Biochemist: The target is the CRISPR-associated endoribonuclease Cas2 from Euryarchaeota: MPSKFVLIAYDITDNSLRNRLVDVLFYFNLQRVQYSVFLGYISETHLNHMVEQIYDDFEHEDVKILIVEICKGCFKNIRSINYDIPKEERKHLVV

The starting minibinder is: DDVELGEGGVAEIFMPGNNVINATVPASIAPALLRAIRRKFDVDARRYGGKNHLIIEFKSKAQAEEVARHIQSAARAILEEVRRAESQ

Modelled complex:
Amino acid sequence: MPSKFVLIAYDITDNSLRNRLVDVLFYFNLQRVQYSVFLGYISETHLNHMVEQIYDDFEHEDVKILIVEICKGCFKNIRSINYDIPKEERKHLVV
Amino acid sequence: DDVELGEGGVAEIFMPGNNVINATVPASIAPALLRAIRRKFDVDARRYGGKNHLIIEFKSKAQAEEVARHIQSAARAILEEVRRAESQ
Repeated sequence: MPSKFVLIAYDITDNSLRNRLVDVLFYFNLQRVQYSVFLGYISETHLNHMVEQIYDDFEHEDVKILIVEICKGCFKNIRSINYDIPKEERKHLVV
Repeated sequence: DDVELGEGGVAEIFMPGNNVINATVPASIAPALLRAIRRKFDVDARRYGGKNHLIIEFKSKAQAEEVARHIQSAARAILEEVRRAESQ
């Protein structure tokens, strides 16, 4: 089953809340491309889990979070200046 | 570059953007490994997802790769010490 490509942007001024979201996004192996913008590949199952966790953690906080799925055809048309946009899903290292 | 080699290994490491470490390690060694990494590299290494995920963000890909290699060897050494103690 093909992975989804997602972009996540947020506006969170509280450092503790921001770091808490950042840790969730890194846990799901998304790449930070700007201070408040993450993107990367994620399976649909993991995407659903991540969205549920973000909702549970932040629904009652004074924060703004946007989660965007980017379709395969749209992904090919992404233009970037001075970014290394991931072209393929990354594999993990095992010790 | 086969990142899924040895799923039964000591540490499972992902590196999103090549400048972040998301490492899963056995819970029995996670505290000792966290202390060793923090001391040796002076980085803000954090535990997440309960007991056994370490997350570190770096400014450079080279630093992340160096620390990832260290995590692999350090985790193995700590696990061997734990096993030796348990067998005595």

Structural biologist: All the structures and effects on binding here are computed predictions, not measurements.

Biochemist: What does Phe14→Ile do in the binder's first strand?

Structural biologist: Phe14 rests against the target's Asn29, Lys91 and His92. The design ranks worse than the start, which remains the running best. It has no reliable placement, so lost aromatic surface is only a possible explanation.

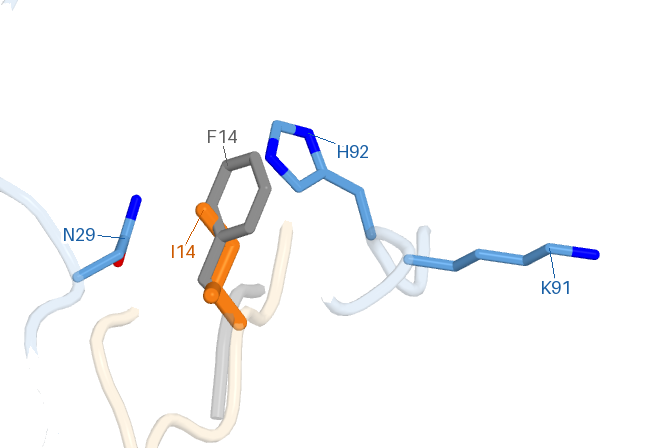
Phe14→Ile near the target's Asn29, Lys91 and His92, with the old side chain gray, the new one orange and target residues blue. Dashes in these pictures mark polar contacts in a single prediction; the text follows the consensus of the predictions, so the two can differ.

Biochemist: How about Gly9→Trp, Ile13→Leu and His53→Met together?

Structural biologist: The binder's loop residue Gly9 grazes the target's Val94 and Val95, Ile13 pairs its backbone with Leu93, and His53, in the fourth strand, lies against Tyr27. This underperforms in silico. Its position on the target is uncertain, and no single substitution can be blamed.

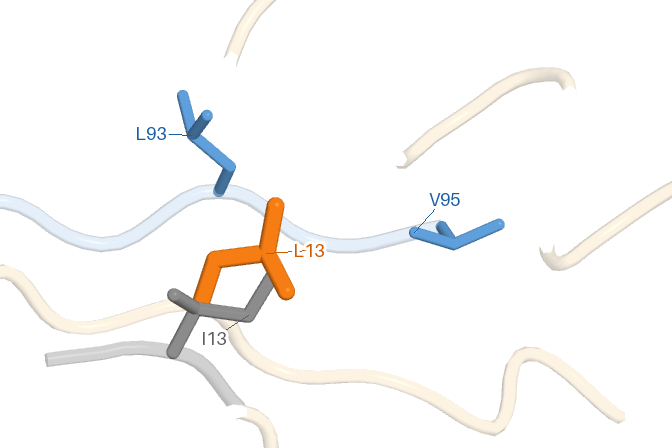
Ile13→Leu beside the target's Leu93 and Val95.

Biochemist: And Leu5→Phe, Pro16→His and Tyr48→Asn, all in binder loops?

Structural biologist: Leu5 has no steady contact, and Pro16 touches the target's Asn29. Tyr48 covers the target's helical Asp23, Val24 and Tyr27 and hydrogen-bonds to Gln53. The design ranks far worse, with no dependable docking. Removing that broad ring is a plausible cause, though it isn't isolated.

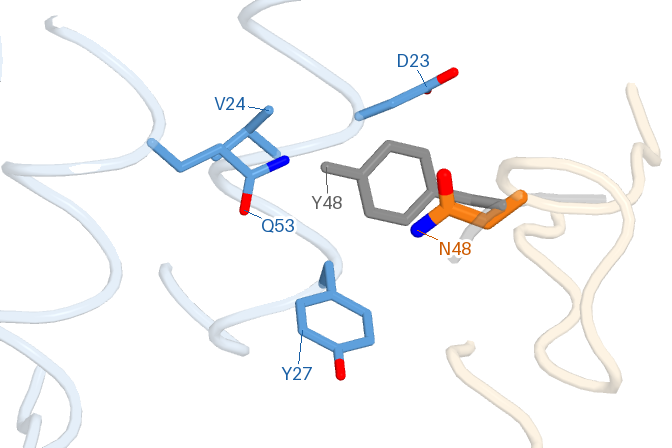
Tyr48→Asn laid onto the earlier pose, with the target's Asp23, Val24, Tyr27 and Gln53.

Biochemist: What about Val3→Ile alone?

Structural biologist: Val3, in a loop near the binder's N-terminus, makes no consistent target contact. The variant is expected to be a weaker binder. It cannot be placed confidently, and the contacts don't explain why.

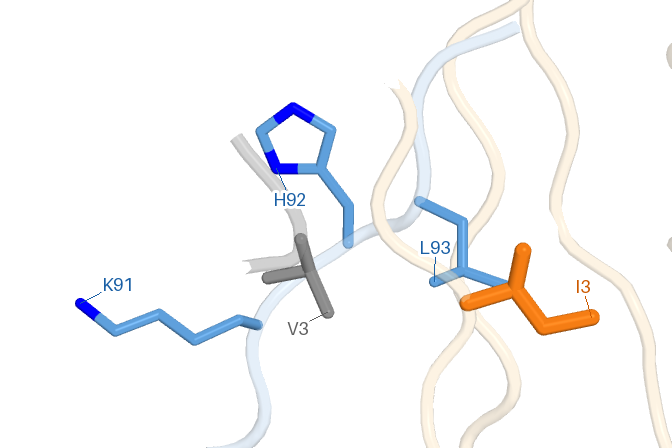
Val3→Ile laid onto the earlier pose, with the target's Lys91, His92 and Leu93.

Biochemist: What comes of Gly9→Thr, Pro16→Asn and Gly49→Arg?

Structural biologist: Gly9 skims the target's last two valines, Pro16 meets its Asn29, and loop residue Gly49 has no regular partner. The design ranks far better and becomes the running best. Thr9 sits against the target's Val94. Asn16 hydrogen-bonds to the backbone of Asn29 and touches Gln31 and Arg90, while Arg49 lies along Gln53 and forms a salt bridge with Asp57. The new polar contacts probably outweigh a few lost elsewhere, but the credit is shared.

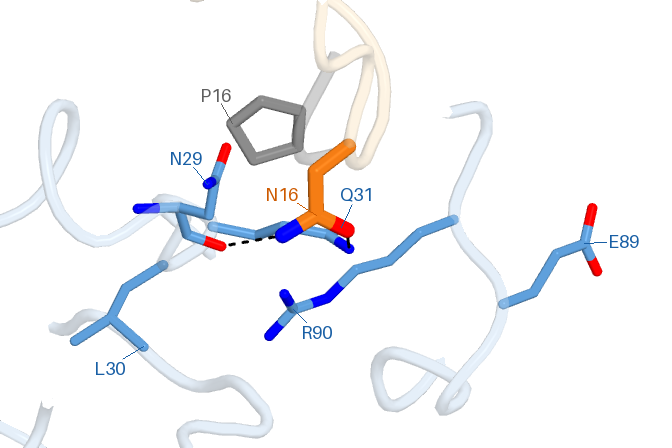
Pro16→Asn among the target's Asn29, Leu30, Gln31 and Arg90.

Biochemist: Then His70→Phe, in the binder's second helix?

Structural biologist: His70 has no steady contact with the target. The design outperforms the running best in silico and is carried forward. Phe70 has no partner either, although the binder's Asn18 gains a hydrogen bond to the target's Leu30 backbone. Any benefit is presumably indirect.

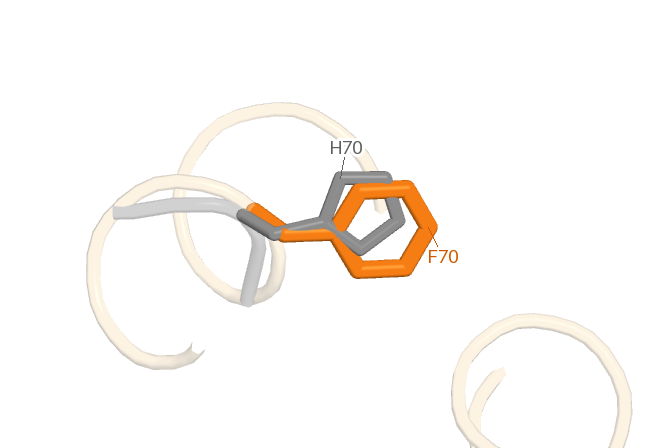
His70→Phe, with no target residue close enough to draw.

Biochemist: What happens with Asn16→Pro, Asp44→Asn and Arg49→Asp?

Structural biologist: Asn16 hydrogen-bonds with the target's Asn29 and Gln31, Arg49 engages its Gln53 and Asp57, and Asp44, in the third strand, has no partner. This ranks far worse. Pro16 merely touches Asn29, and neither Asn44 nor Asp49 holds a contact. Proline cannot donate a hydrogen bond, and aspartate may be repelled by the target's Asp57.

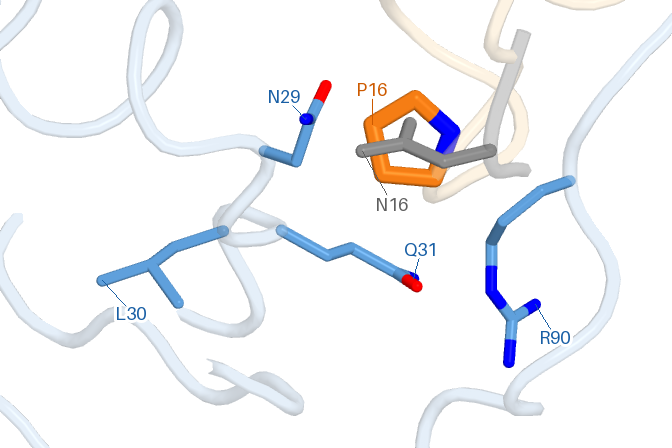
Asn16→Pro near the target's Asn29, Leu30, Gln31 and Arg90.

Biochemist: And Glu12→Asp, Asn18→Leu and Tyr48→Arg?

Structural biologist: Glu12, in the first strand, brushes the target's His92 through Val94. Loop residue Asn18 hydrogen-bonds to the backbone of Leu30 and Arg32 and touches Gln31, while Tyr48 covers the patch around Tyr27. A much weaker binder is expected, and no trustworthy pose emerges. Leucine's side chain cannot hydrogen-bond and arginine lacks tyrosine's ring, so either could contribute.

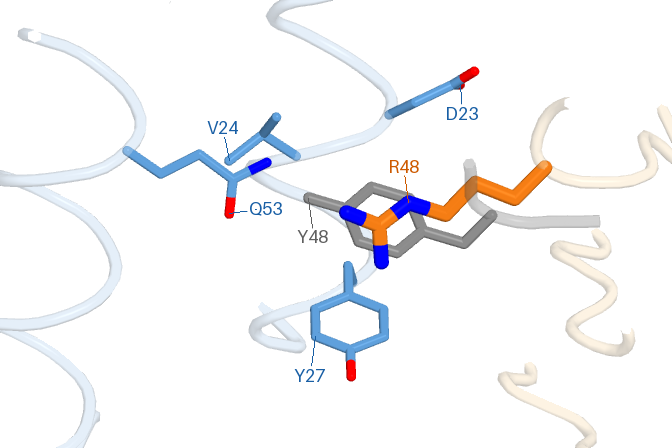
Tyr48→Arg with the target's Asp23, Val24, Tyr27 and Gln53.

Biochemist: What does Ile55→Tyr do in the binder's fourth strand?

Structural biologist: Ile55 nestles against the target's Asp23 and Phe26. The design underperforms badly in silico. Tyr55 keeps both contacts and adds a hydrogen bond to Asp23, but the binder's Asn18, Arg46 and Arg49 each lose a contact. The larger ring may unsettle the surrounding fit.

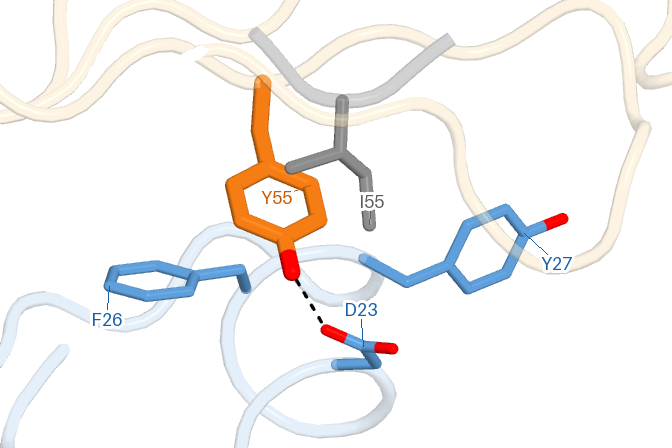
Ile55→Tyr against the target's Asp23, Phe26 and Tyr27.

Biochemist: And Val10→Phe in the first strand?

Structural biologist: Val10 leans on the target's Val95 and pairs backbones with it. This ranks worse. Phe10 does the same, and the binder's Ala11 gains contact with Val95, but Asn16 loses its hydrogen bond to the target's Gln31. Extra bulk may shift the strand, though the contacts leave that uncertain.

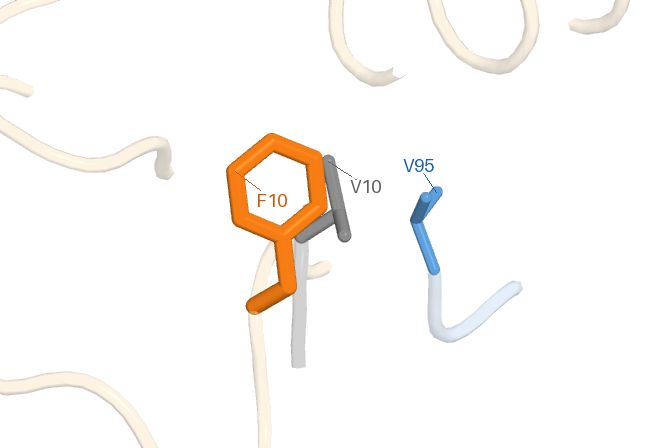
Val10→Phe beside the target's Val95.

Biochemist: How do Gly8→Asn, Phe14→Tyr and Glu57→Lys fare?

Structural biologist: Loop residue Gly8 just reaches the target's Val95, Phe14 lies against Arg90 and His92, and Glu57, in the fourth strand, touches Phe26. The combination ranks far worse. Lys57 keeps Phe26 and adds a salt bridge with Asp23, but Asn8 has no partner and Tyr14 makes only glancing contacts. The binder's Asn16 and Asn18 also lose hydrogen bonds, so the new bridge may not repay the loosening elsewhere.

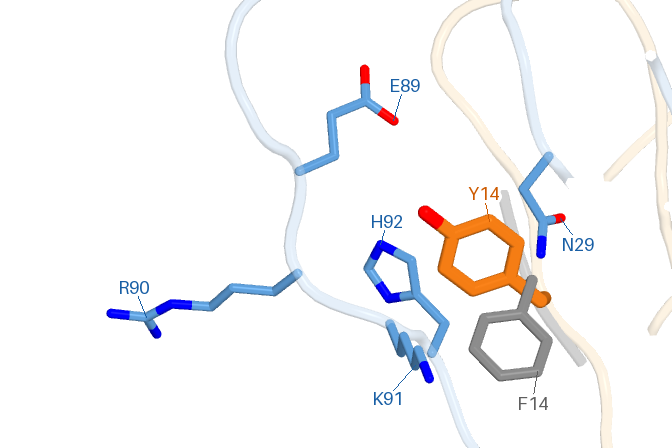
Phe14→Tyr near the target's Asn29, Arg90, Lys91 and His92.

Biochemist: What about Arg49→Ala by itself?

Structural biologist: Arg49 runs along the target's Gln53 to pair with Asp57. The variant is expected to bind more weakly. Ala49 reaches neither, although the binder's Glu57 gains a salt bridge with the target's Arg32. With only one substitution, this suggests that the long, positive side chain contributes in its own right.

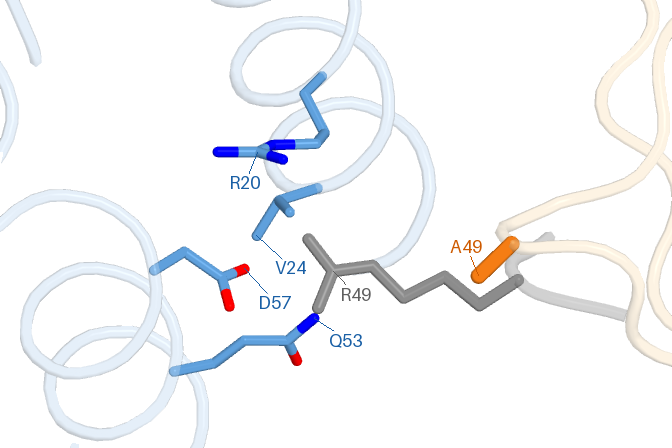
Arg49→Ala with the target's Arg20, Val24, Gln53 and Asp57.

Biochemist: And Thr9→Gly, Asn16→Pro and Arg49→Gly, which restore the starting residues there?

Structural biologist: Thr9 now only brushes the target's Val94 and Val95, Asn16 bonds with Asn29 and Gln31, and Arg49 meets Gln53 and Asp57. The design ranks far worse. Gly9 skims Val95, Pro16 simply touches Asn29, Gly49 has no partner, and the binder's Met15 loses its backbone pairing with the target's Lys91. The trio apparently still matters with Phe70 present.

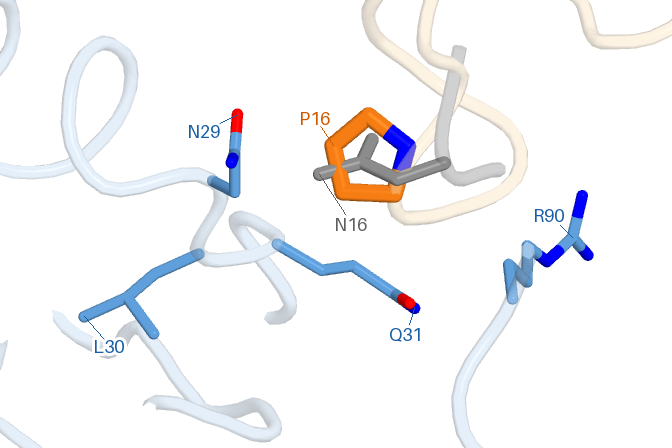
Asn16→Pro beside the target's Asn29, Leu30, Gln31 and Arg90.

Biochemist: What about Ile13→Val, Phe14→Val and Asn16→Pro?

Structural biologist: Ile13 pairs with the target's Leu93, Phe14 contacts Arg90 and His92, and Asn16 bonds with Asn29 and Gln31. This underperforms in silico. Val13 keeps its pairing and adds contact with Leu93, but Val14 retains only His92 and Pro16 makes no hydrogen bonds. The binder's Val10 and Met15 lose their backbone bonds to the target, suggesting that the strand frays at both ends.

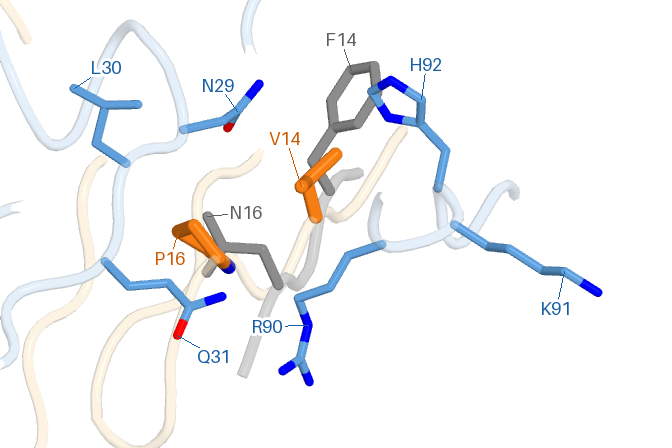
Asn16→Pro and Phe14→Val with the target's Asn29, Gln31, Arg90 and His92.

Biochemist: What does His53→Gly do?

Structural biologist: The binder's His53 rests on the target's Tyr27. The design is expected to be a far weaker binder. Gly53 hardly reaches that ring, and the binder's Asn18 loses its hold on Leu30 and Gln31. Glycine probably leaves a gap, and its flexibility may also weaken the strand.

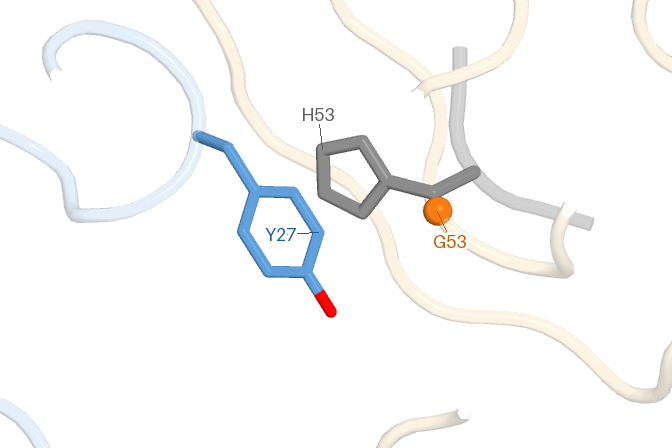
His53→Gly beside the target's Tyr27.

Biochemist: And Met15→Phe, Tyr48→Phe and Arg49→Asn?

Structural biologist: Met15, in the first strand, touches and pairs with the target's Lys91. Tyr48 covers Asp23, Val24 and Tyr27 and bonds to Gln53, and Arg49 bridges to Asp57. This ranks far worse. Phe15 preserves the Lys91 contacts, but Phe48 lacks the hydroxyl for Gln53, and Asn49 only grazes that residue and forms no salt bridge. Those polar losses are the likeliest cause.

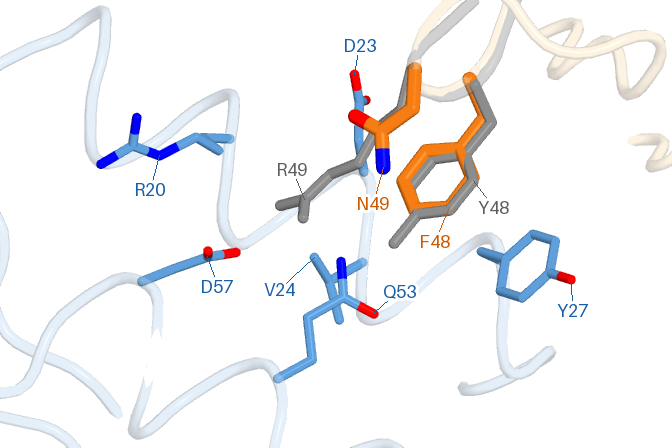
Tyr48→Phe and Arg49→Asn with the target's Asp23, Val24, Tyr27, Gln53 and Asp57.

Biochemist: How about Val3→Ile, Phe14→Ile and Asp44→Asn?

Structural biologist: Val3 now grazes the target's Tyr27, Phe14 lies against Arg90 and His92, and Asp44 has no partner. The design ranks better and becomes the running best. Ile3 settles against Tyr27, Ile14 keeps both of phenylalanine's contacts, and Asn44 stays uninvolved. Fuller cover of Tyr27 may help, but nothing is isolated. Each isoleucine alone ranks worse in the starting design, so their effects seem to depend on the surrounding sequence.

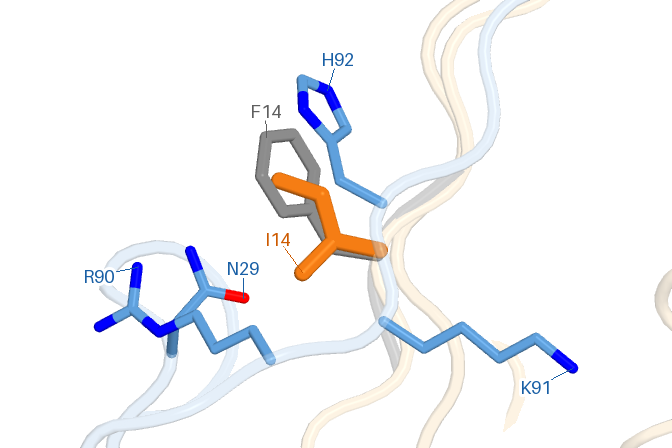
Phe14→Ile among the target's Asn29, Arg90, Lys91 and His92.

Biochemist: What follows from Asn16→Ala, Asn22→Ser and Leu54→Arg?

Structural biologist: Asn16 bonds to the target's Gln31 and touches Arg90. Asn22, in the second strand, hydrogen-bonds to Asn29 and the Phe26 backbone, while Leu54, in the fourth, has no partner. The design underperforms by a wide margin in silico. The binder shifts: Ala16 meets Phe26, Ser22 bonds with the target's Arg90 through Leu93, Arg54 stays free, and Val10 leaves Val95. The asparagines may help fix the original alignment.

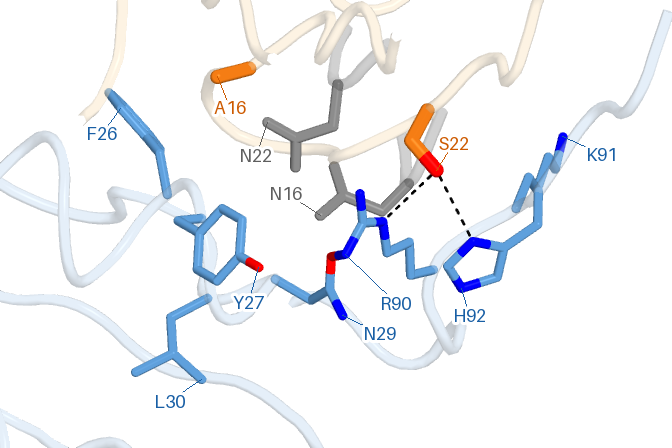
Asn22→Ser and Asn16→Ala with the target's Phe26, Asn29, Arg90, Lys91 and His92.

Biochemist: And Asn16→Tyr, Arg49→Gln and Glu57→Met?

Structural biologist: Asn16 engages the target's Gln31 and Arg90, Arg49 its Gln53 and Asp57, and Glu57 its Phe26. This ranks far worse. Tyr16 bonds to the Phe26 backbone and spreads over Asn29 through Gln31 and Arg90, and Met57 keeps Phe26, but Gln49 makes only faint contacts. Losing the salt bridge probably hurts, and the bulkier Tyr16 may too.

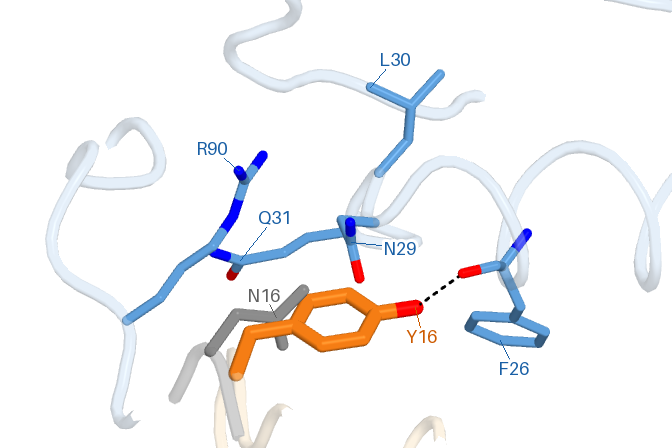
Asn16→Tyr among the target's Phe26, Asn29, Leu30, Gln31 and Arg90.

Biochemist: Which design is best overall?

Structural biologist: The one carrying Val3→Ile, Gly9→Thr, Phe14→Ile, Pro16→Asn, Asp44→Asn, Gly49→Arg and His70→Phe. It ranks far better than the start, with a confidently predicted interface: DDIELGEGTVAEIIMNGNNVINATVPASIAPALLRAIRRKFDVNARRYRGKNHLIIEFKSKAQAEEVARFIQSAARAILEEVRRAESQ

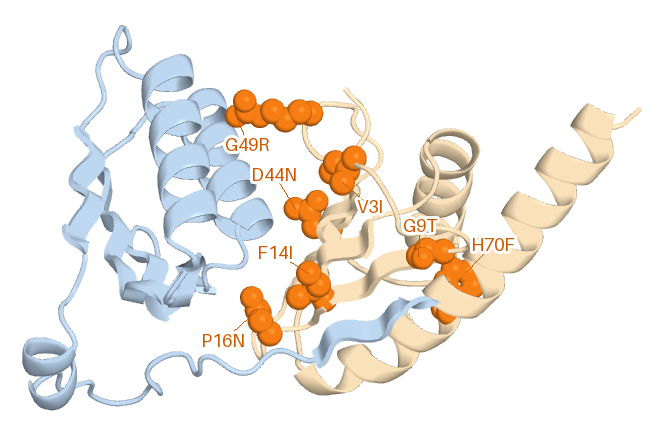
The whole final complex, with the target pale blue, the binder pale orange and side chains that differ from the start as orange spheres.

Biochemist: So what does this target want from a binder?

Structural biologist: The predictions favor a strand that pairs with the target's C-terminal strand, joining binder positions 10, 11, 13 and 15 to Val95, Leu93 and Lys91. Valine does better than phenylalanine at 10, while 14 accommodates isoleucine or phenylalanine, depending on context.

They also favor covering the target's helical Asp23, Val24, Phe26 and Tyr27 with the binder's Ile3, Val20, Tyr48, His53 and Ile55. Around that patch, the binder's Arg49 and Arg46 supply positive charge for the target's Asp57 and Asp23, while Asn16 and Asn22 offer compact hydrogen-bonding groups near Asn29 and Gln31. Phe70 is favored without any steady target contact.

They argue against tyrosine at binder position 55, glycine at 53 and dropping the positive charge at 49. Replacing Asn16, Asn22 or Tyr48 also looks risky, though that evidence comes only from combined substitutions.